# Substitutions in a nanobody against a metallo-beta-lactamase domain protein

The target was a metallo-beta-lactamase domain-containing protein from the Bacteroidota/Chlorobiota group.

Target sequence: MEIYRLVFNPIEVNTYILADQSGDCAIIDCGCYDRNEFSELTNLILEKRLNPVLLLNTHCHLDHIFGDGNILEKYKLGAFCHKDDVANRKNAVNHALMFGLFMQRPPDPAAYIIDGQKITFGQTELTAFHVPGHAAGSLAFYAEKDSVVFTGDALFAGSIGRTDLPGGNFQTLINSIRSKLFTLPADTVVYPGHGRETTIGTEIESNPYFKL

Starting nanobody, numbered sequentially like the target: EVQLLESGGGEVQPGGSLRLSCAASGFTFSITVMSWYRQAPGKQREWVSTISSSGRTYYAESVKGRFTISRDNAKNTLYLQMSSLRAEDTAVYYCAKLVYDFFGGPLPGGPLLYWGQGTLVTVKP

In silico complex, binder last:
Amino acid sequence: MEIYRLVFNPIEVNTYILADQSGDCAIIDCGCYDRNEFSELTNLILEKRLNPVLLLNTHCHLDHIFGDGNILEKYKLGAFCHKDDVANRKNAVNHALMFGLFMQRPPDPAAYIIDGQKITFGQTELTAFHVPGHAAGSLAFYAEKDSVVFTGDALFAGSIGRTDLPGGNFQTLINSIRSKLFTLPADTVVYPGHGRETTIGTEIESNPYFKL
Amino acid sequence: EVQLLESGGGEVQPGGSLRLSCAASGFTFSITVMSWYRQAPGKQREWVSTISSSGRTYYAESVKGRFTISRDNAKNTLYLQMSSLRAEDTAVYYCAKLVYDFFGGPLPGGPLLYWGQGTLVTVKP
Repeated sequence: MEIYRLVFNPIEVNTYILADQSGDCAIIDCGCYDRNEFSELTNLILEKRLNPVLLLNTHCHLDHIFGDGNILEKYKLGAFCHKDDVANRKNAVNHALMFGLFMQRPPDPAAYIIDGQKITFGQTELTAFHVPGHAAGSLAFYAEKDSVVFTGDALFAGSIGRTDLPGGNFQTLINSIRSKLFTLPADTVVYPGHGRETTIGTEIESNPYFKL
Repeated sequence: EVQLLESGGGEVQPGGSLRLSCAASGFTFSITVMSWYRQAPGKQREWVSTISSSGRTYYAESVKGRFTISRDNAKNTLYLQMSSLRAEDTAVYYCAKLVYDFFGGPLPGGPLLYWGQGTLVTVKP
């Protein structure tokens, strides 16, 4: 599986494109803020001869969904997300205004993902985990065969997501990470919603929020 | 302590130019997203421009093509080059540090943005 990472919008979200040898791809968290950023995304897709077939949201905070409307218009793909983040999606325009940013109203989700659900494209399978705490509907996407996990804003290199926004809870996030992420093989590569990649093993050993 | 100190404001004729500066301290400037906001008398504070840590720039539609945001990471300084100034650009201009805490801890508090004291720009009628 090929993984392309693009950094978009003023909040610097990681947008991921997951592609396999079929040429089919999944887009995780389209953060494209403006026309130039969306052209960067679509040019990569065209250059690599990819066919987008899924749009997945780890959660529906404004910065992870800026580009969902553009994806729907261009590729006819609605977003899949957890039902518990619909409120964040509906309020995203108002949340963007609090940061002094403007966004178009995101389209409604096309489908909901539940904990443990298998998601497939081409010859690739992802397992979704519900990992609430940063957002009530936070999801991680695990590709077991490729030993990678996309954690959104639950787990970062050396940190965790903030828990003081609506639907957030610190103890819930800690429990989600311990039960759903730290139980994965230690060599599993973590692709977070912001910042650099890490591994489950590194974060078990040295993440300050889990250090004894 | 986060400190943001704006300078470079003043009076200018319509169509004129000014360059604002913001000296930053108390955080790692080179990895921080920085913004300019403005507040006209009796109005709410509005977003003007943002520059990412990688140097990507974003502008409000009202200033696009007239204002240029830039940064000097060696000097911990944020800039706003303003040109083709109009009467509606009259405002107090604020430097801001965006606070979105994917590195800051499990129980973050405080404002979503840190603000400077502001610098007044007056475009004469």

All structures and binding effects here were predicted by computation, not measured.

## Step 1: Thr50→Trp, Ser52→Lys, Arg56→Val

These CDR2 substitutions brought a loss in predicted affinity. Thr50 and Ser52 had rested against target Pro10 and Glu12, while Arg56 formed a salt bridge with target Glu40. The variant could not be placed reliably, so crowding and the missing charge pair were only possible causes. The starting design remained the template, the best design so far.

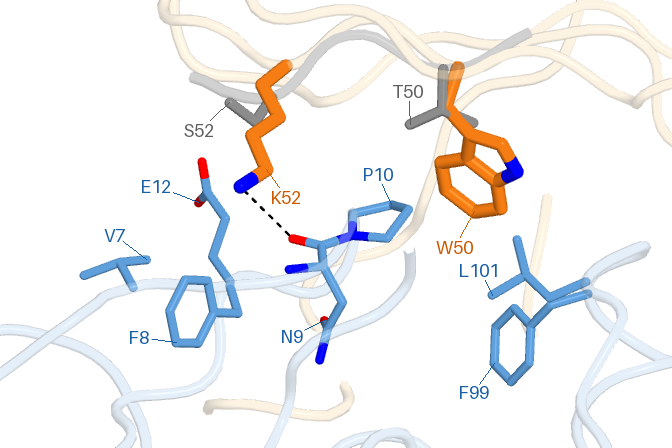
Ser52→Lys and Thr50→Trp near target Pro10 and Glu12, with old side chains gray, new ones orange and target residues blue. Dashes in these pictures mark polar contacts in a single prediction; only those that persist from model to model count as bonds in the text.

## Step 2: Tyr100→His, Phe102→Tyr, Gly105→Val

Set against the template, this CDR3 variant was indistinguishable in predicted binding. Tyr102 reached target Phe156 and the Val105 backbone hydrogen-bonded to target Tyr209, but Pro106 left target Phe170, perhaps offsetting those gains. Nothing was kept.

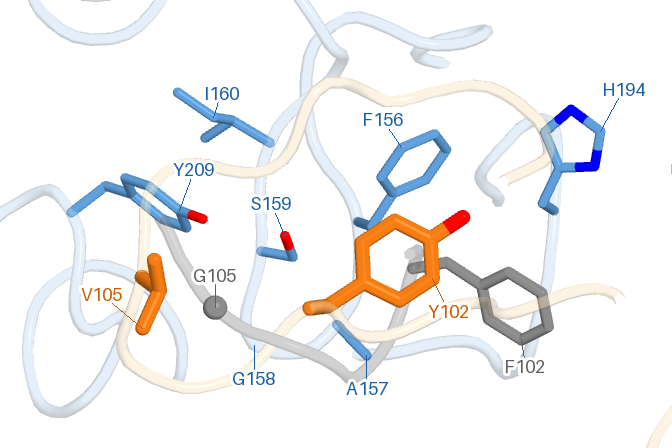
Phe102→Tyr and Gly105→Val near target Phe156 and Tyr209, with the old binder laid onto the new pose.

## Step 3: Ser52→Thr, Tyr100→Glu

This variant was predicted to bind more tightly and became the template. Thr52, larger by a methyl group, still lay against target Glu12. Glu100 gave up the tyrosine's faint contact there, and binder Tyr37 and Leu98 lost their packing against target Phe99. The contacts did not explain the gain.

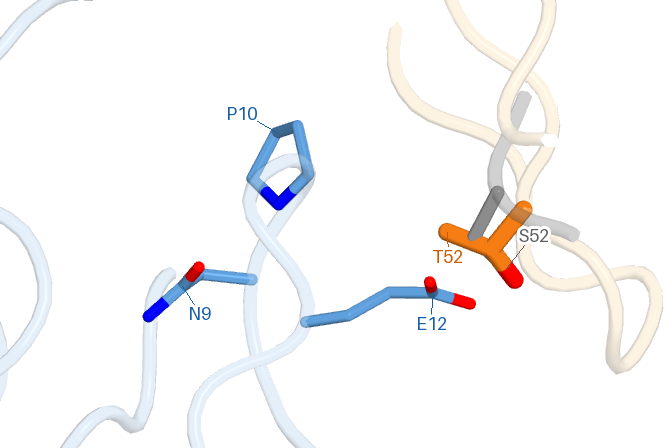
Ser52→Thr beside target Asn9, Pro10 and Glu12.

## Step 4: Asp101→Pro

This CDR3 substitution was computed to be neutral for binding and was not kept. Asp101 had no stable partner, and proline only grazed target Ile11 and Arg162. Binder Phe102 gained target His194, while Pro106 lost target Tyr209.

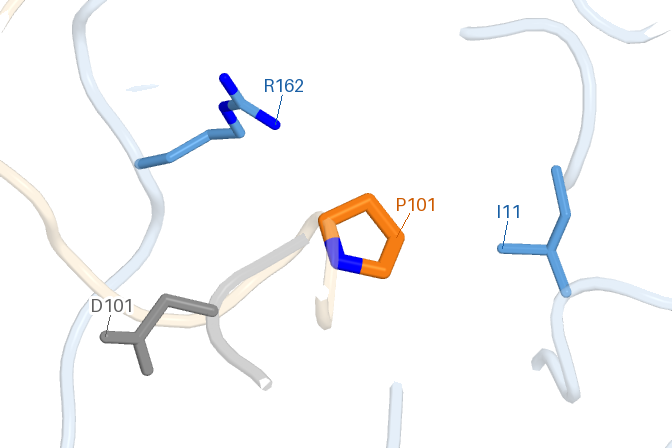
Asp101→Pro near target Ile11 and Arg162, with the old binder laid onto the new pose.

## Step 5: Val33→Ile, Phe102→Thr, Pro108→His, Pro111→Lys

Predicted binding improved, and all four substitutions were carried forward. In CDR1, the longer Ile33 reached target Ile11 as well as Glu12. In CDR3, Thr102 exchanged target Phe99 and Arg162 for Phe156, His194 and a backbone hydrogen bond to Ser159.

Neither proline had held a steady contact, whereas the His108 and Lys111 backbones bonded to target Asp164 and Arg162, respectively. Removing the prolines may have let the loop settle, although no substitution could be credited individually.

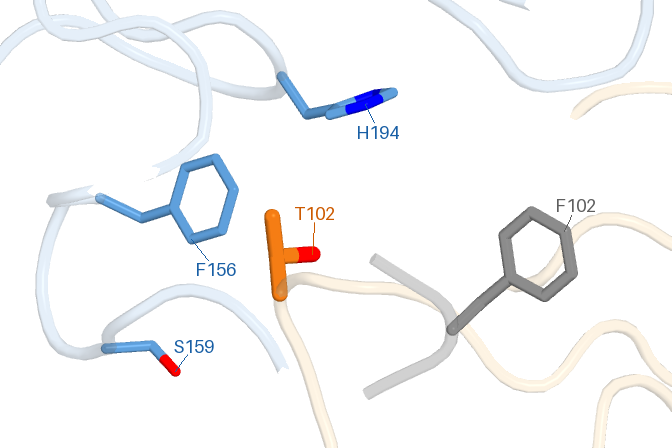
Phe102→Thr near target Phe156, Ser159 and His194, with the old binder laid onto the new pose.

## Step 6: Ser54→Tyr, Thr102→Phe, Pro106→Gln, Leu107→Glu

The modelled hold was neither firmer nor looser, so the template stood. Tyr54 lay against target Val7 and Glu12, Phe102 returned to target Phe99 and Arg162, and Gln106 hydrogen-bonded to target Gly161 and Thr163. Glu107 found no partner, and binder Leu98 lost target Ile11 and Phe99, suggesting an even trade.

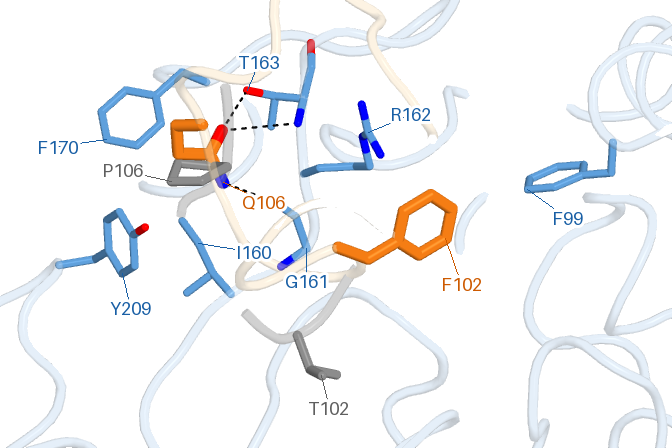
Pro106→Gln and Thr102→Phe near target Phe99, Arg162 and Thr163.

## Step 7: Tyr58→Pro

This substitution caused a large loss in predicted affinity and was dropped. Tyr58 in CDR2 had nestled among target Asn9, Pro10, Tyr33 and Glu37, hydrogen-bonding to Glu37 and the Asn9 backbone. No dependable pose emerged, plausibly because proline lacks the aromatic ring and hydroxyl and can distort a strand.

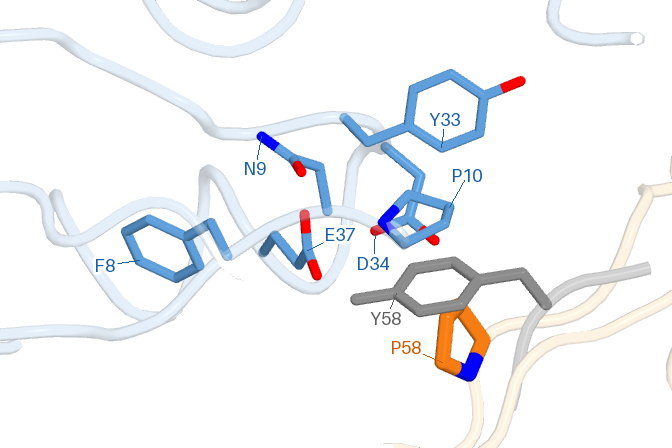
Tyr58→Pro near target Asn9, Pro10, Tyr33 and Glu37.

## Step 8: Tyr58→Ile, Pro106→Ser, Gly110→Arg

Against the template, predicted binding was far inferior. Besides removing Tyr58, the variant replaced Pro106, which had contacted target Ile160, Phe170 and Tyr209, and Gly110, whose backbone had bonded to target Asp164. Its pose was uncertain, though losing the tyrosine may have sufficed. It was discarded.

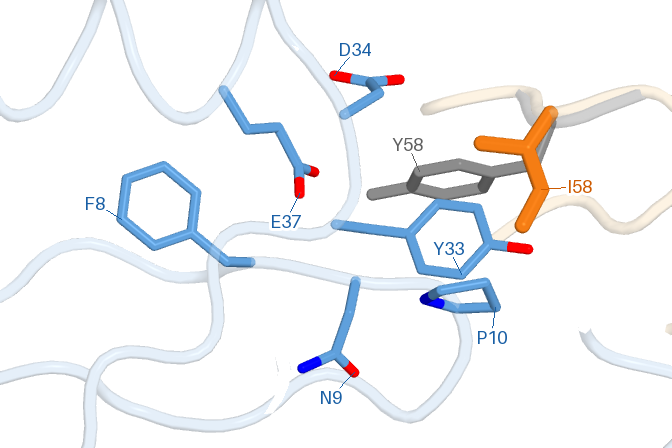
Tyr58→Ile near target Pro10, Tyr33 and Glu37, with the variant laid onto the earlier pose.

## Step 9: Ile33→Val, Ser53→Asn, Ser54→Asp

This variant was expected to bind far less tightly and was set aside. Val33 no longer reached target Ile11. Both serines had hydrogen-bonded to target Glu12, but Asn53 merely brushed it and Asp54 put a negative charge beside it. Lost bonds and repulsion probably acted together.

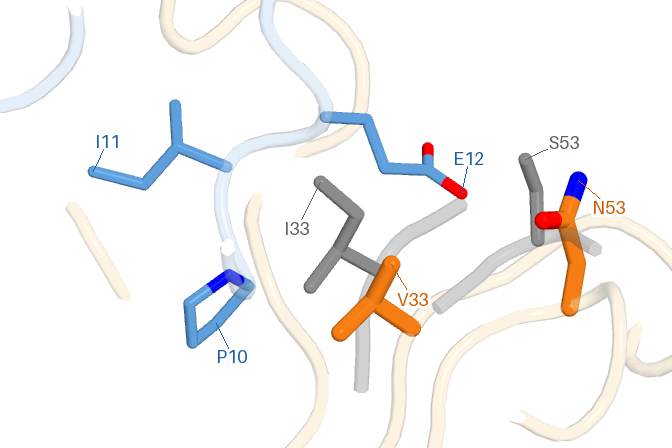
Ile33→Val and Ser53→Asn near target Pro10, Ile11 and Glu12.

## Step 10: Asp101→Asn, Gly110→Ala

The pair was predicted to be detrimental to binding and was not kept. Asn101 replaced a like-charge approach to target Asp153 with a hydrogen bond. However, Ala110 lost the glycine's backbone bond to target Asp164, and Pro106 lost target Ile160. Disturbing the loop may have outweighed the charge relief.

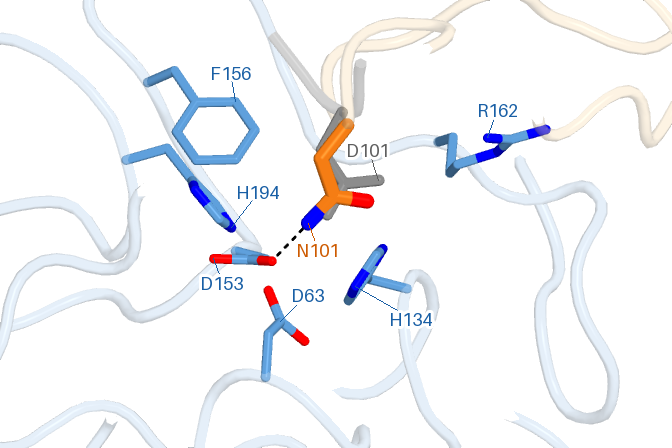
Asp101→Asn near target Asp153, Arg162 and His194.

## Step 11: Tyr58→Ala, Leu98→Gly, Pro106→Ile, Leu112→Phe

Predicted binding worsened sharply, leaving the template unchanged. Leu98 had touched target Ile11 and Phe99, and Leu112 had covered target Met98 and Phe99. Truncating Tyr58 and Leu98 presumably stripped packing from separate patches, but there was no trustworthy pose to check.

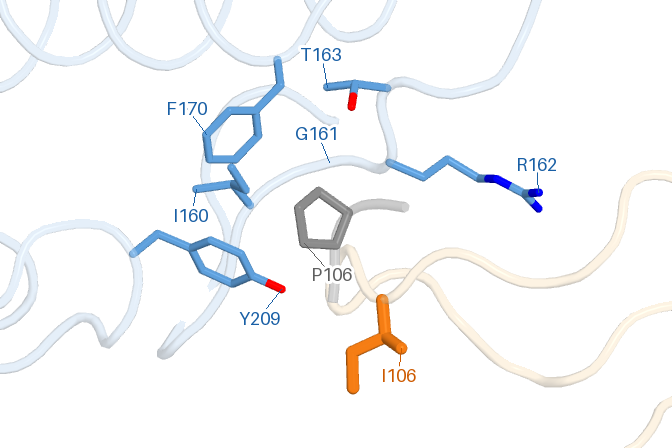
Pro106→Ile near target Ile160, Thr163, Phe170 and Tyr209.

## Step 12: Asp101→Pro

The modelled hold was firmer, and Pro101 entered the template. It removed the negative charge near target Asp153 and rested against target His194. Backbone bonding to target Thr163 shifted from Pro106 to Gly105, which also bonded to target Gly161, while Gly104 bonded to target Tyr209.

The same substitution had been neutral in step 4, when Asp101 had no steady contact. Its value apparently depended on the changes from step 5, showing why a substitution can deserve retesting in a new template.

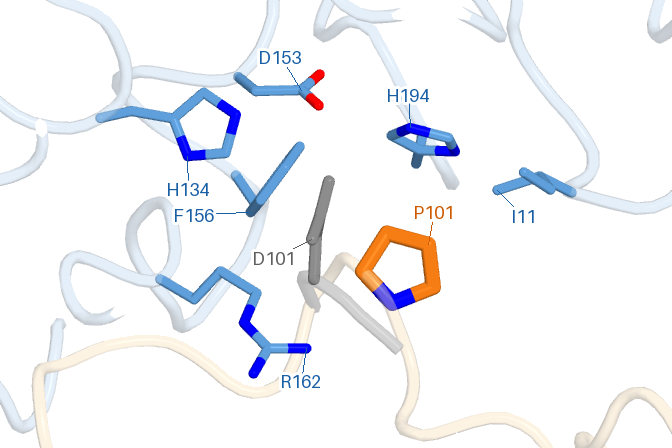
Asp101→Pro near target Asp153, Phe156 and His194.

## Step 13: Tyr58→Ser, Val99→Asn, Gly104→Ala, Gly110→Arg

These substitutions gave a large loss in predicted affinity and were dropped. The variant could not be positioned with confidence. Serine was probably too short to replace Tyr58, and changing the glycines may have disrupted their backbone bonds to target Tyr209 and Asp164.

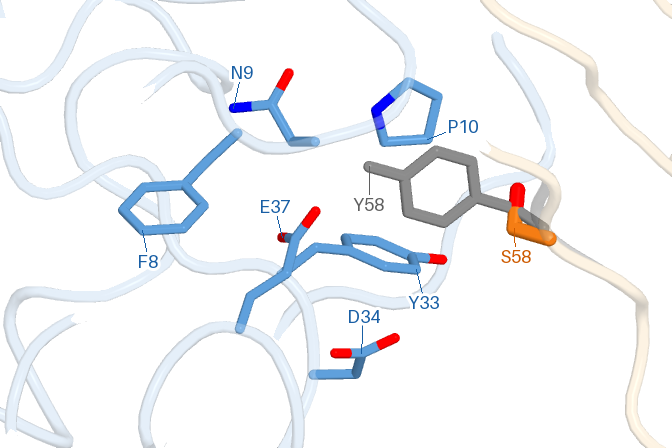
Tyr58→Ser near target Asn9, Tyr33 and Glu37, with the variant laid onto the earlier pose.

## Step 14: Ile33→Asn

Computed binding was inferior to the template's, so Ile33 stayed. Asparagine hydrogen-bonded to target Glu12 and the Pro10 backbone but lost the packing against Ile11, and binder Ser53 lost its bonds to Glu12. The new polar contacts seemingly did not repay those losses.

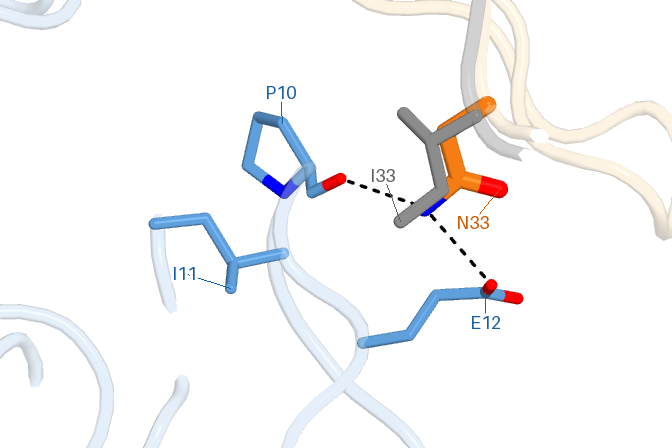
Ile33→Asn beside target Pro10, Ile11 and Glu12.

## Step 15: Val99→Ile, Pro106→Lys, His108→Tyr, Leu112→Asn

This variant was predicted to bind much less tightly and was discarded. Ile99 changed little, but Lys106 lost target Phe170, and Tyr108 only skimmed target Arg162 and Asp164. Asn112 bonded to target Arg162 while giving up Met98. Polar replacements at nonpolar contacts were a plausible cause.

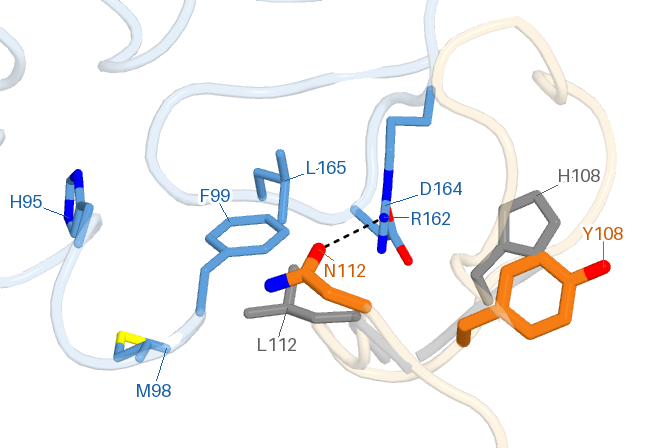
Leu112→Asn and His108→Tyr near target Met98, Phe99, Arg162 and Asp164.

## Step 16: Phe103→Glu

The substitution was neutral for predicted binding and was not adopted. Both side chains made only glancing contact with target Arg162, suggesting that the ring contributed little. Nearby, binder Val99 gained packing against that arginine as His108 lost it.

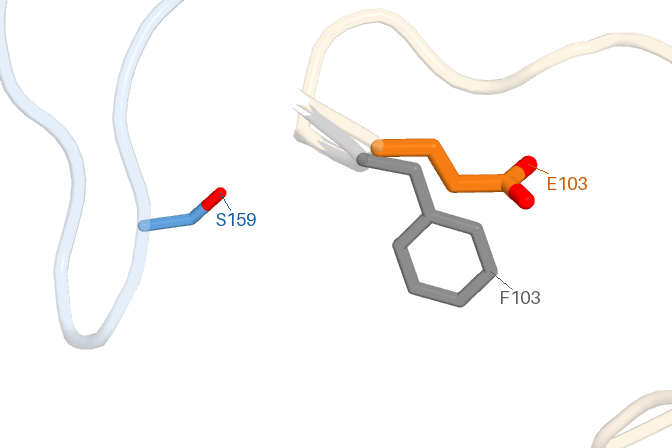
Phe103→Glu near target Ser159.

## Step 17: Ser54→Arg, Phe103→Glu, Leu107→Asp

Predicted binding improved, and this variant became the template. Ser54 had hardly touched target Glu12, whereas Arg54 lay along target Val7 and Glu12 and bonded to the latter through its backbone, despite approaching the positive target Arg5. Binder Thr52 also gained a bond to Glu12. Glu103 and Asp107 remained peripheral, so the contacts pointed toward Arg54, although it was not tested alone.

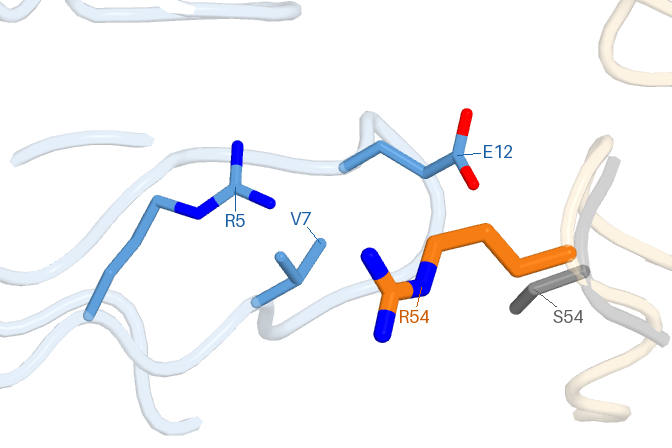
Ser54→Arg beside target Arg5, Val7 and Glu12.

## Step 18: Arg54→Asp, Pro101→Gly, Thr102→Tyr, Gly105→Asp

The modelled hold was looser, and the template stood. Asp54 again placed a like charge by target Glu12. Gly101 lost target Ile11 and His194, Tyr102 lost target Phe156, and Asp105 traded backbone bonds with target Gly161 and Thr163 for bonding to Tyr209. Any of these could have contributed.

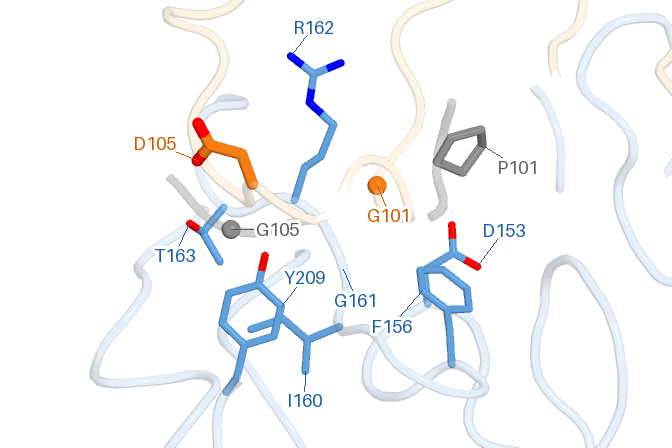
Pro101→Gly and Gly105→Asp near target Gly161, Thr163 and Tyr209.

## The final design and what the predictions favored

The step 17 design was best overall, with a confidently modelled interface and far better predicted binding than the start. It carried Val33→Ile, Ser52→Thr, Ser54→Arg, Tyr100→Glu, Asp101→Pro, Phe102→Thr, Phe103→Glu, Leu107→Asp, Pro108→His and Pro111→Lys.

Final sequence: EVQLLESGGGEVQPGGSLRLSCAASGFTFSITIMSWYRQAPGKQREWVSTITSRGRTYYAESVKGRFTISRDNAKNTLYLQMSSLRAEDTAVYYCAKLVEPTEGGPDHGGKLLYWGQGTLVTVKP

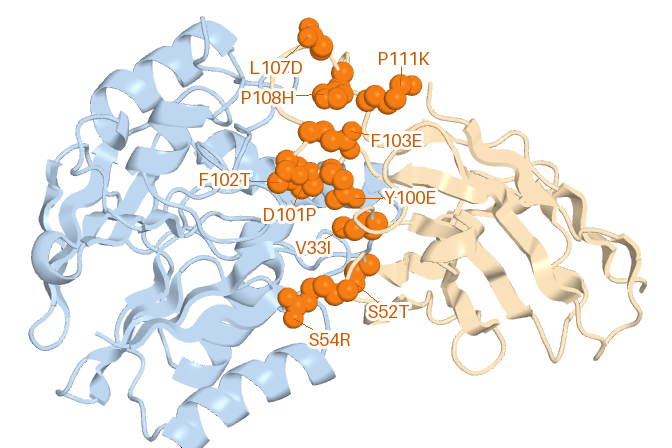
The final complex, with the target pale blue, the binder pale orange and side chains differing from the start as orange spheres.

Around target residues 9 to 12, the predictions favored a binder with aromatic Tyr58, hydrophobic Ile33, and small hydroxyl side chains at 52 and 53. Arg54 lay beside target Glu12, and Arg56 paired with target Glu37 and Glu40.

In CDR3, they favored uncharged Pro101 and Thr102 near target His194 and Phe156, and a loop with glycines at 104, 105 and 110 whose backbone bonded to target residues 161 to 164 and Tyr209. Nonpolar Pro106 covered target Phe170, while Leu98, Leu112 and framework Tyr37 and Trp47 covered target residues 98 to 101.

The predictions argued against replacing Tyr58 or putting asparagine at 33. From combined substitutions only, they also disfavored aspartate at 54, replacing Gly110, and losing either interface leucine.